Side-chain edits at a nanobody interface with PemK

The target is the mRNA interferase PemK from Pseudomonadota.

Target sequence: MRGDLVTVAMQGDFGKPRPALVIQANQFSEHTSVTVLPVTSTLVAAPLLRITVQPTAENGLQKPSQVMLDKTMTLKREKIGPTFGHIGVDSMVEVERCLAVFLGIAN

Starting nanobody, numbered sequentially rather than by an antibody scheme: QLQLVESGGGLVQAGGSMRLSCAASGSVDENFMGWHRQAPGKQRELVAAIFLDETSYDDSVKGRFTISRDNTKNTVYLQMNSLKVEDTAVYYCARELNPTREEPDYWGQGTQVTVSS

A model of the two together, with the target as the first chain:
Amino acid sequence: MRGDLVTVAMQGDFGKPRPALVIQANQFSEHTSVTVLPVTSTLVAAPLLRITVQPTAENGLQKPSQVMLDKTMTLKREKIGPTFGHIGVDSMVEVERCLAVFLGIAN
Amino acid sequence: QLQLVESGGGLVQAGGSMRLSCAASGSVDENFMGWHRQAPGKQRELVAAIFLDETSYDDSVKGRFTISRDNTKNTVYLQMNSLKVEDTAVYYCARELNPTREEPDYWGQGTQVTVSS
Repeated sequence: MRGDLVTVAMQGDFGKPRPALVIQANQFSEHTSVTVLPVTSTLVAAPLLRITVQPTAENGLQKPSQVMLDKTMTLKREKIGPTFGHIGVDSMVEVERCLAVFLGIAN
Repeated sequence: QLQLVESGGGLVQAGGSMRLSCAASGSVDENFMGWHRQAPGKQRELVAAIFLDETSYDDSVKGRFTISRDNTKNTVYLQMNSLKVEDTAVYYCARELNPTREEPDYWGQGTQVTVSS
């Protein structure tokens, strides 16, 4: 579902899963692909390209992480593993606003 | 809570084969499942992993070990061929649910594999 933090199969050390945020609208939940933003624990100072999210019980993050707005990916559904958390509403609003700016949809 | 129980270990001569099993109390479908081993006096190391449809191996076991999964039995396997004395270790099955943790979420109790020369 939109706002879920999921594991995804991507290139990485020893094939380890990577965290990602589902941004695809729920009305497309039966589509064969899923659009996500990667999540990283490698923090950088890039406020328009990265949204920092602190760990909470709801989001399941174990350390401060960043949603990468400039790395939108669309993956086959079979590359999407289990959900481990759900992003908070305030963080999701910030992600959506900044993503719209990045995509040139909003100013 | 997920429970993981390893079996199939024992004594085997070098060059032999052995198959380990990891029975899970719940679904192993789609989860990152790994086999780790710990030799005496060494740190535990990941040697084989399966996630979704992809498998990966440590260089020391490539071509000799094969990880597989049977979702109908909630079981993960490690087929070990051409065994070497260096493969002697306690083998642990592990499951990783949350990729932001530094270690797997769940571990089995381990099963001893001893390879004699």

All structures and binding effects described here are computed, not measured.

In round 1, F32L makes computed binding go down sharply. The binder's F32, in CDR1, rests against target K16 and P17, and with leucine in its place the nanobody cannot be reliably positioned on PemK. Leucine is also hydrophobic, so the site may need the broad, flat face of a ring.

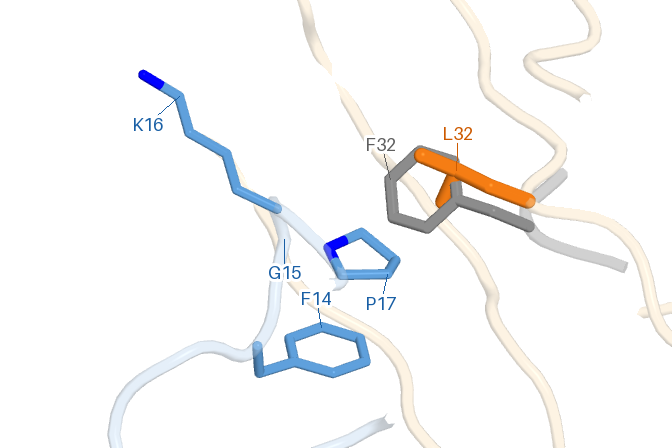
F32L, with the old side chain in gray, the new one in orange and target F14, G15, K16 and P17 in blue. Only one of the repeated predictions is pictured each time, with dashes for its possible hydrogen bonds; a bond that most other predictions lack is treated as absent in the text.

Round 2, F32D + R101Q, scores far below the starting design, which remains the running best. Aspartate puts a charge where the ring met target K16 and P17, while glutamine replaces a CDR3 arginine lying against target Q62. The modelled complex is too uncertain to show new contacts, and the two effects cannot be separated.

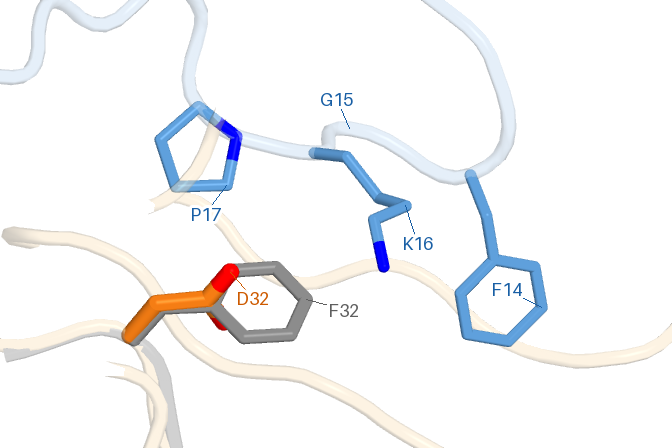
F32D, laid onto the earlier design's pose, beside target F14, G15, K16 and P17.

E54D, in round 3, leaves computed binding about level and is not kept. The shorter acid preserves this CDR2 position's salt bridge to target K79, and binder E30 settles against target P82. The charge pair seems to tolerate either length.

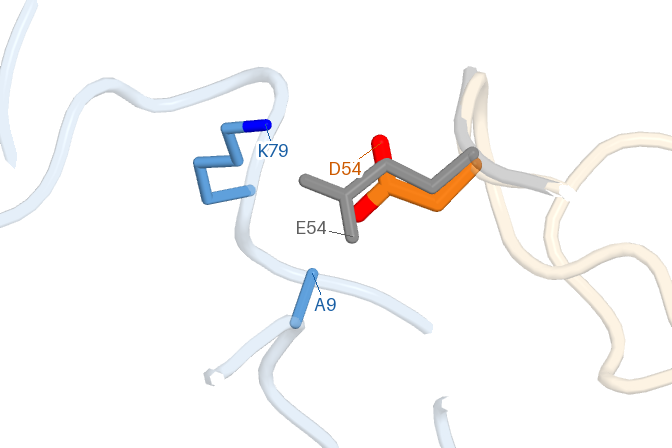
E54D with target A9 and K79.

In round 4, E54A + Y57M underperforms in silico. Alanine gives up the salt bridge to target K79 and meets target F14 instead, while methionine loses the tyrosine's faint contact with that ring. Binder L46 and D58 also part from F14. The lost charge pair may matter, but so may the rearrangement around F14.

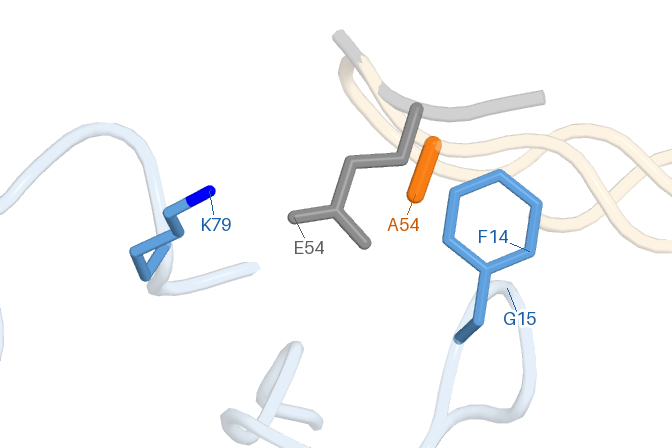
E54A with target F14, G15 and K79.

Round 5 introduces E30R + L97I, which is predicted to bind more tightly and becomes the running best. Where glutamate only grazed target P82, arginine lies along target E78 and hydrogen-bonds to the backbone of R77, E78 and I80. Its long, positive side chain can donate to carbonyl oxygens, as glutamate cannot. Binder I97, like the leucine, makes only light contacts, and binder S56 loses its hydrogen bond to target F14. The contacts point to arginine, although the edits are not tested apart.

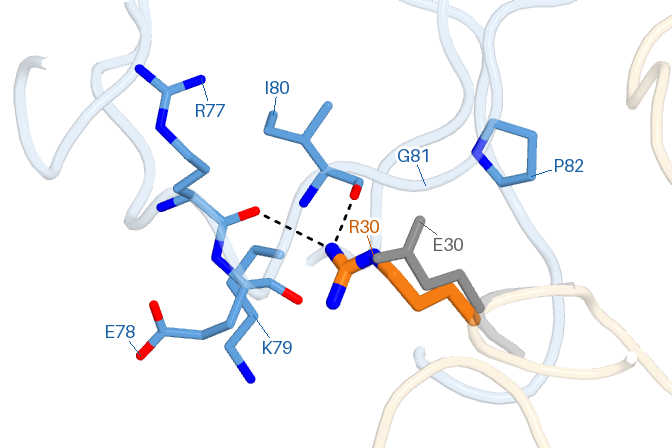
E30R with the target segment from R77 to P82.

With N31F + F51S in round 6, computed binding goes down. Binder F31 sits more fully against target P82 than asparagine did. However, F51 in CDR2 covered target T7, V8, A9, P17 and G81, and serine only skims A9. Binder F32 picks up contacts with target T7, A9 and P82, apparently without making up the difference.

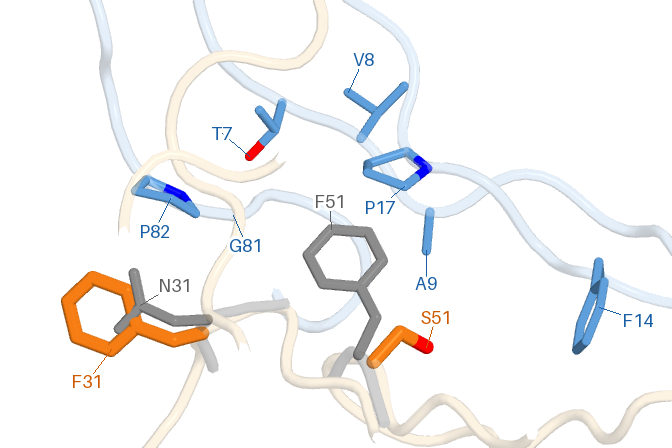
N31F + F51S with target T7, V8, A9, P17, G81 and P82.

Round 7 repeats F32L, now on the design carrying R30 and I97, and the predicted effect is strongly negative. Leucine still meets target P17, and binder I97 gains contact with target P82, so the contacts alone do not explain the drop. The result again suggests a need for the ring's shape.

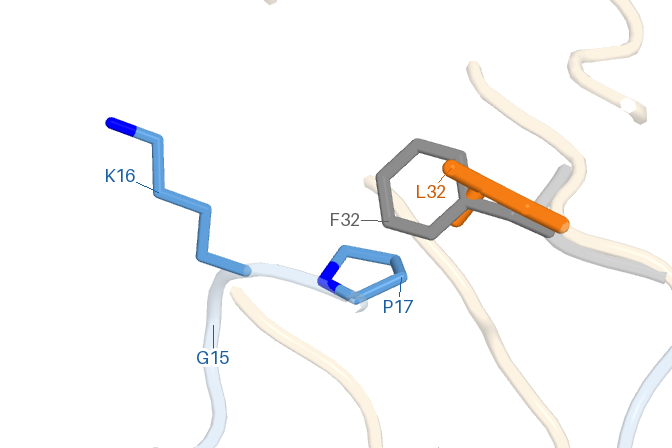
F32L with target G15, K16 and P17.

R101I, in round 8, is predicted to bind more weakly. Both side chains lie against target Q62, so no lost contact accounts for this. A flexible, polar arginine may simply suit a glutamine neighbour better than a branched hydrocarbon does.

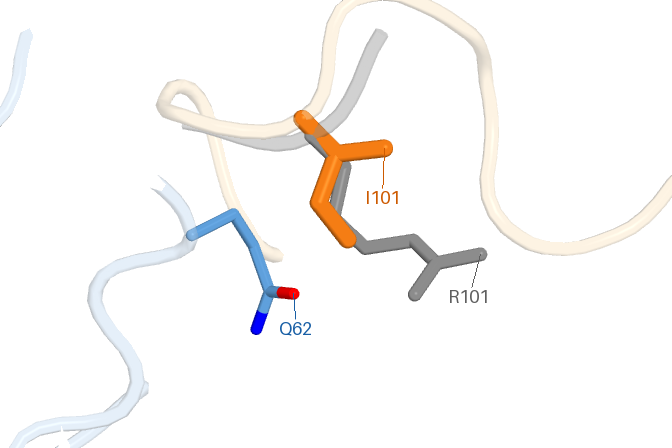
R101I beside target Q62.

Round 9 tests F51S alone, and it scores below the running best. The ring's spread across target T7, V8, A9, P17 and G81 again shrinks to a glancing touch on A9. A small, polar serine probably leaves this largely nonpolar patch underfilled, which could be enough to explain round 6.

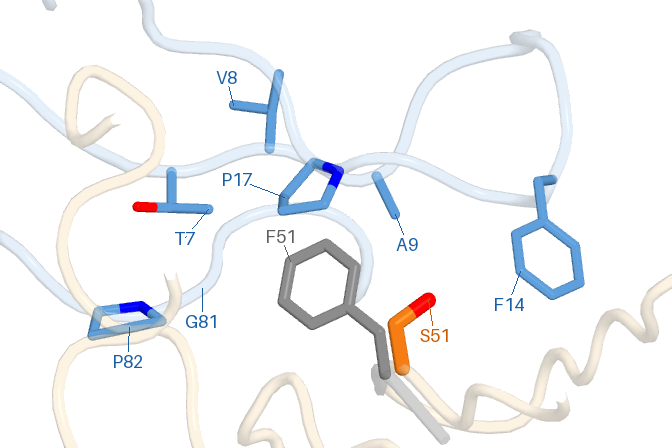
F51S with target T7, V8, A9, P17 and G81.

In round 10, F51L + N98Y underperforms by a wide margin in silico. The edits remove both the ring at binder position 51 and a CDR3 asparagine that hydrogen-bonds to the backbone of target G60 and leans on F84. No dependable binding arrangement emerges, leaving each edit's share unknown.

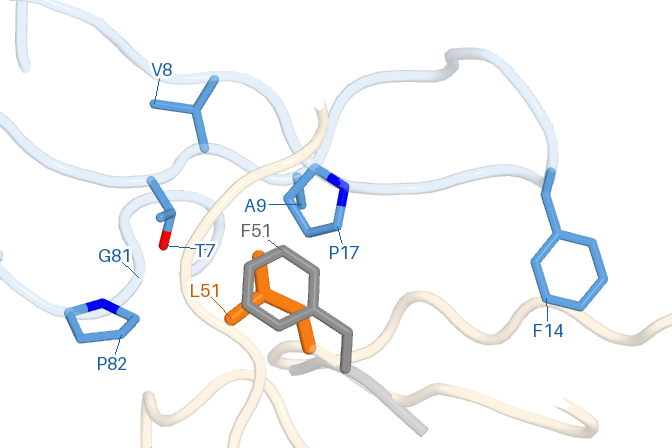
F51L with target T7, V8, A9, P17 and G81.

R30Y + S56N, in round 11, scores about the same as the running best and is set aside. Tyrosine trades the arginine's hydrogen bonds to the backbone of target R77, E78 and I80 for contact with P82. Asparagine adds a hydrogen bond to the backbone of target F14. A loss and a gain may be cancelling.

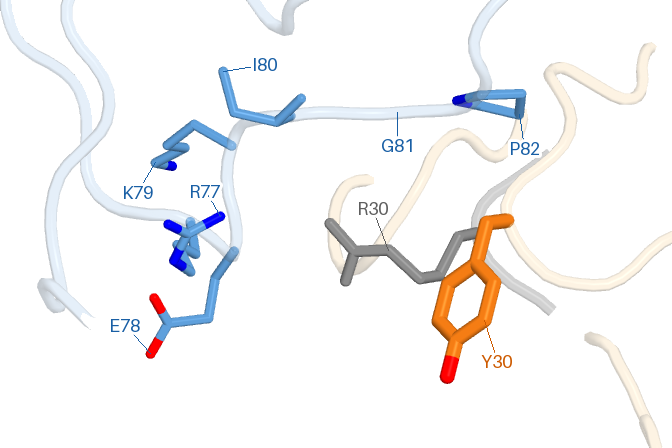
R30Y with the target segment from R77 to P82.

Round 12 takes S56N by itself, and computed binding goes up, giving a new running best. Asparagine keeps the serine's contact with target F14 and, perhaps through its longer reach, bonds to that residue's backbone. Binder A49 and D58 also close in on F14. This variant differs from that of round 11 only at position 30, so the predictions prefer arginine to tyrosine there.

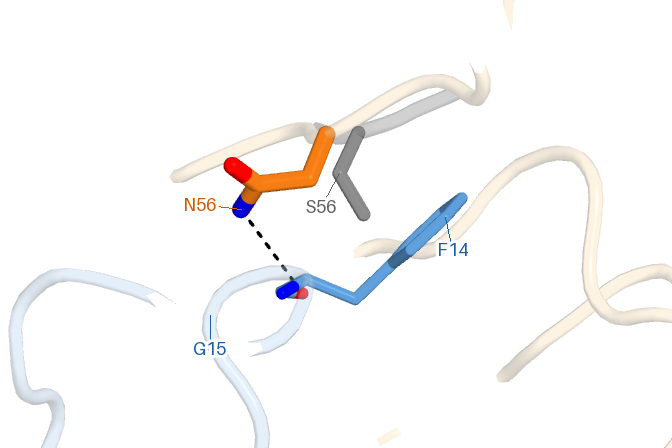
S56N with target F14 and G15.

In round 13, N31Y outperforms the running best in silico and is carried forward. Asparagine hardly reached target P82, whereas tyrosine rests against it. Aromatic faces pair well with proline rings, a plausible source of the gain. Phenylalanine made the same contact in round 6, where F51S may have masked any benefit.

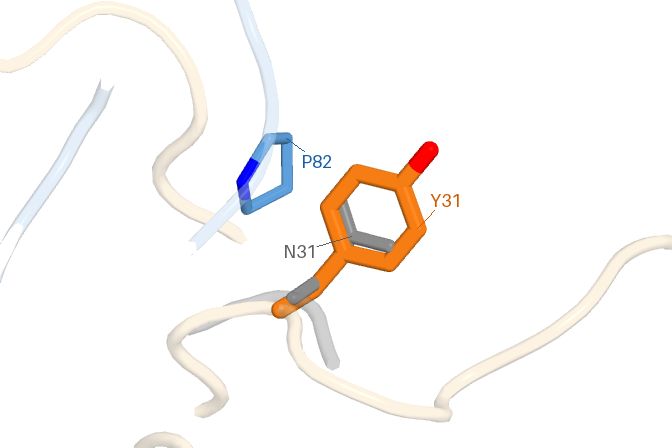
N31Y beside target P82.

Round 14, R30K + N98Y, is predicted to bind much more weakly. Lysine keeps the positive charge but loses the hydrogen bonds to the backbone of target R77 and I80, lying against P82 instead. Tyrosine retains contact with target F84 but loses the bond to G60. A salt bridge from binder D53 to target K79 also disappears. Both variants containing N98Y fare badly, though neither isolates it.

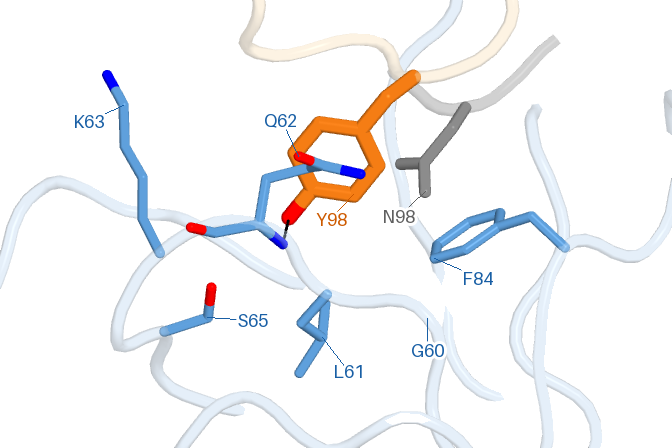
N98Y with target G60, L61, Q62, K63 and F84.

For L52F + E96T in round 15, the predicted effect is positive, and both edits join the running best. The larger F52 extends the leucine's contact with target K79 and I80 to G81. Threonine gives up a salt bridge to target K16 and only brushes P17, but the backbone of neighbouring binder I97 now hydrogen-bonds to target T7. Binder R30 gains a bond to the backbone of target G81, while some packing elsewhere is lost. A closer fit may outweigh the missing charge pair, but neither edit can be credited alone.

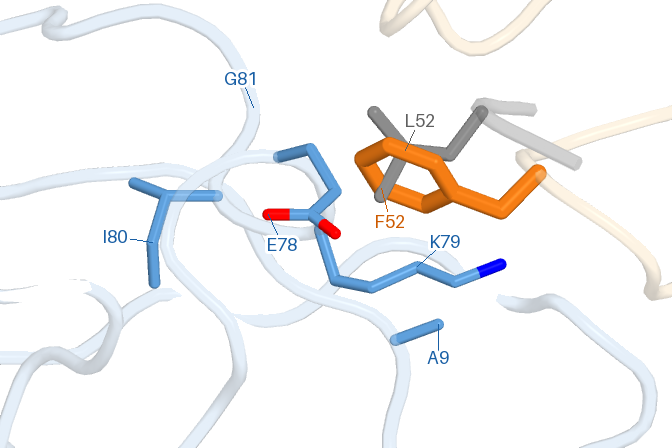
L52F with target A9, E78, K79, I80 and G81.

In round 16, F32Y + D53M makes no clear difference to computed binding and is not adopted. Tyrosine meets target P17 as phenylalanine does, consistent with a preference for a ring. Methionine loses the salt bridge to target K79 and finds no lasting partner, so that bridge is either dispensable or offset by the tyrosine.

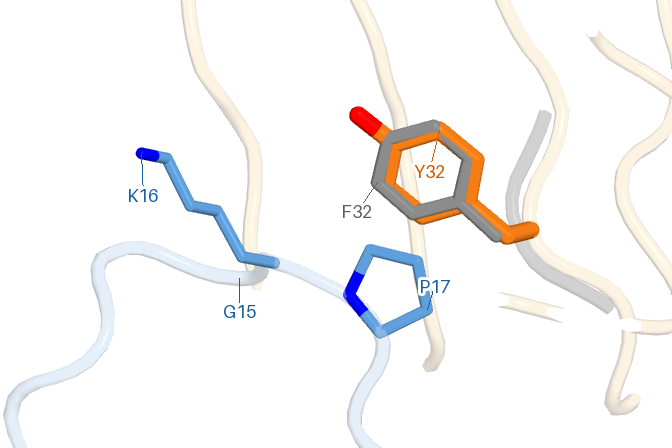
F32Y with target G15, K16 and P17.

The best design overall is that of round 15, carrying E30R + N31Y + L52F + S56N + E96T + L97I. It scores far above the start in silico, and its interface is modelled with confidence.

Final sequence: QLQLVESGGGLVQAGGSMRLSCAASGSVDRYFMGWHRQAPGKQRELVAAIFFDETNYDDSVKGRFTISRDNTKNTVYLQMNSLKVEDTAVYYCARTINPTREEPDYWGQGTQVTVSS

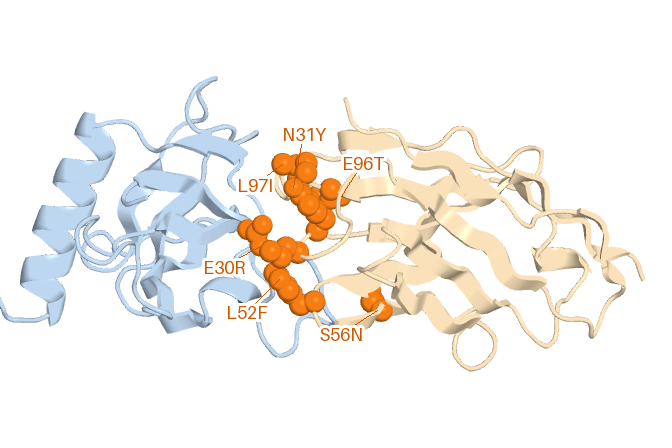
The whole final complex, with PemK in pale blue, the nanobody in pale orange and side chains that differ from the start as orange spheres.

Against PemK, the predictions favor aromatic side chains over the target's prolines and small residues. On the binder, these are Y31 against target P82, a ring at position 32 against P17, F51 across T7 to A9 and P17, and possibly F52 along K79 to G81. They also favor polar groups that reach the target's backbone: arginine at position 30 near I80, and asparagine at position 56 beside F14, although its hydrogen bond is absent from the final model. In CDR3, binder N98, P99 and T100 together cover target P19, G60, Q62 and F84, though P99 and T100 are never varied.

The predictions disfavor leucine at binder position 32, serine at 51 and isoleucine at 101. Aspartate at 32, leucine at 51, lysine at 30 and tyrosine at 98 are suspect, but appear only in paired edits. Salt bridges give a mixed picture: an acid at position 54 seems worth keeping, whereas those at 53 and 96 can be lost, alongside other edits, without a net predicted cost.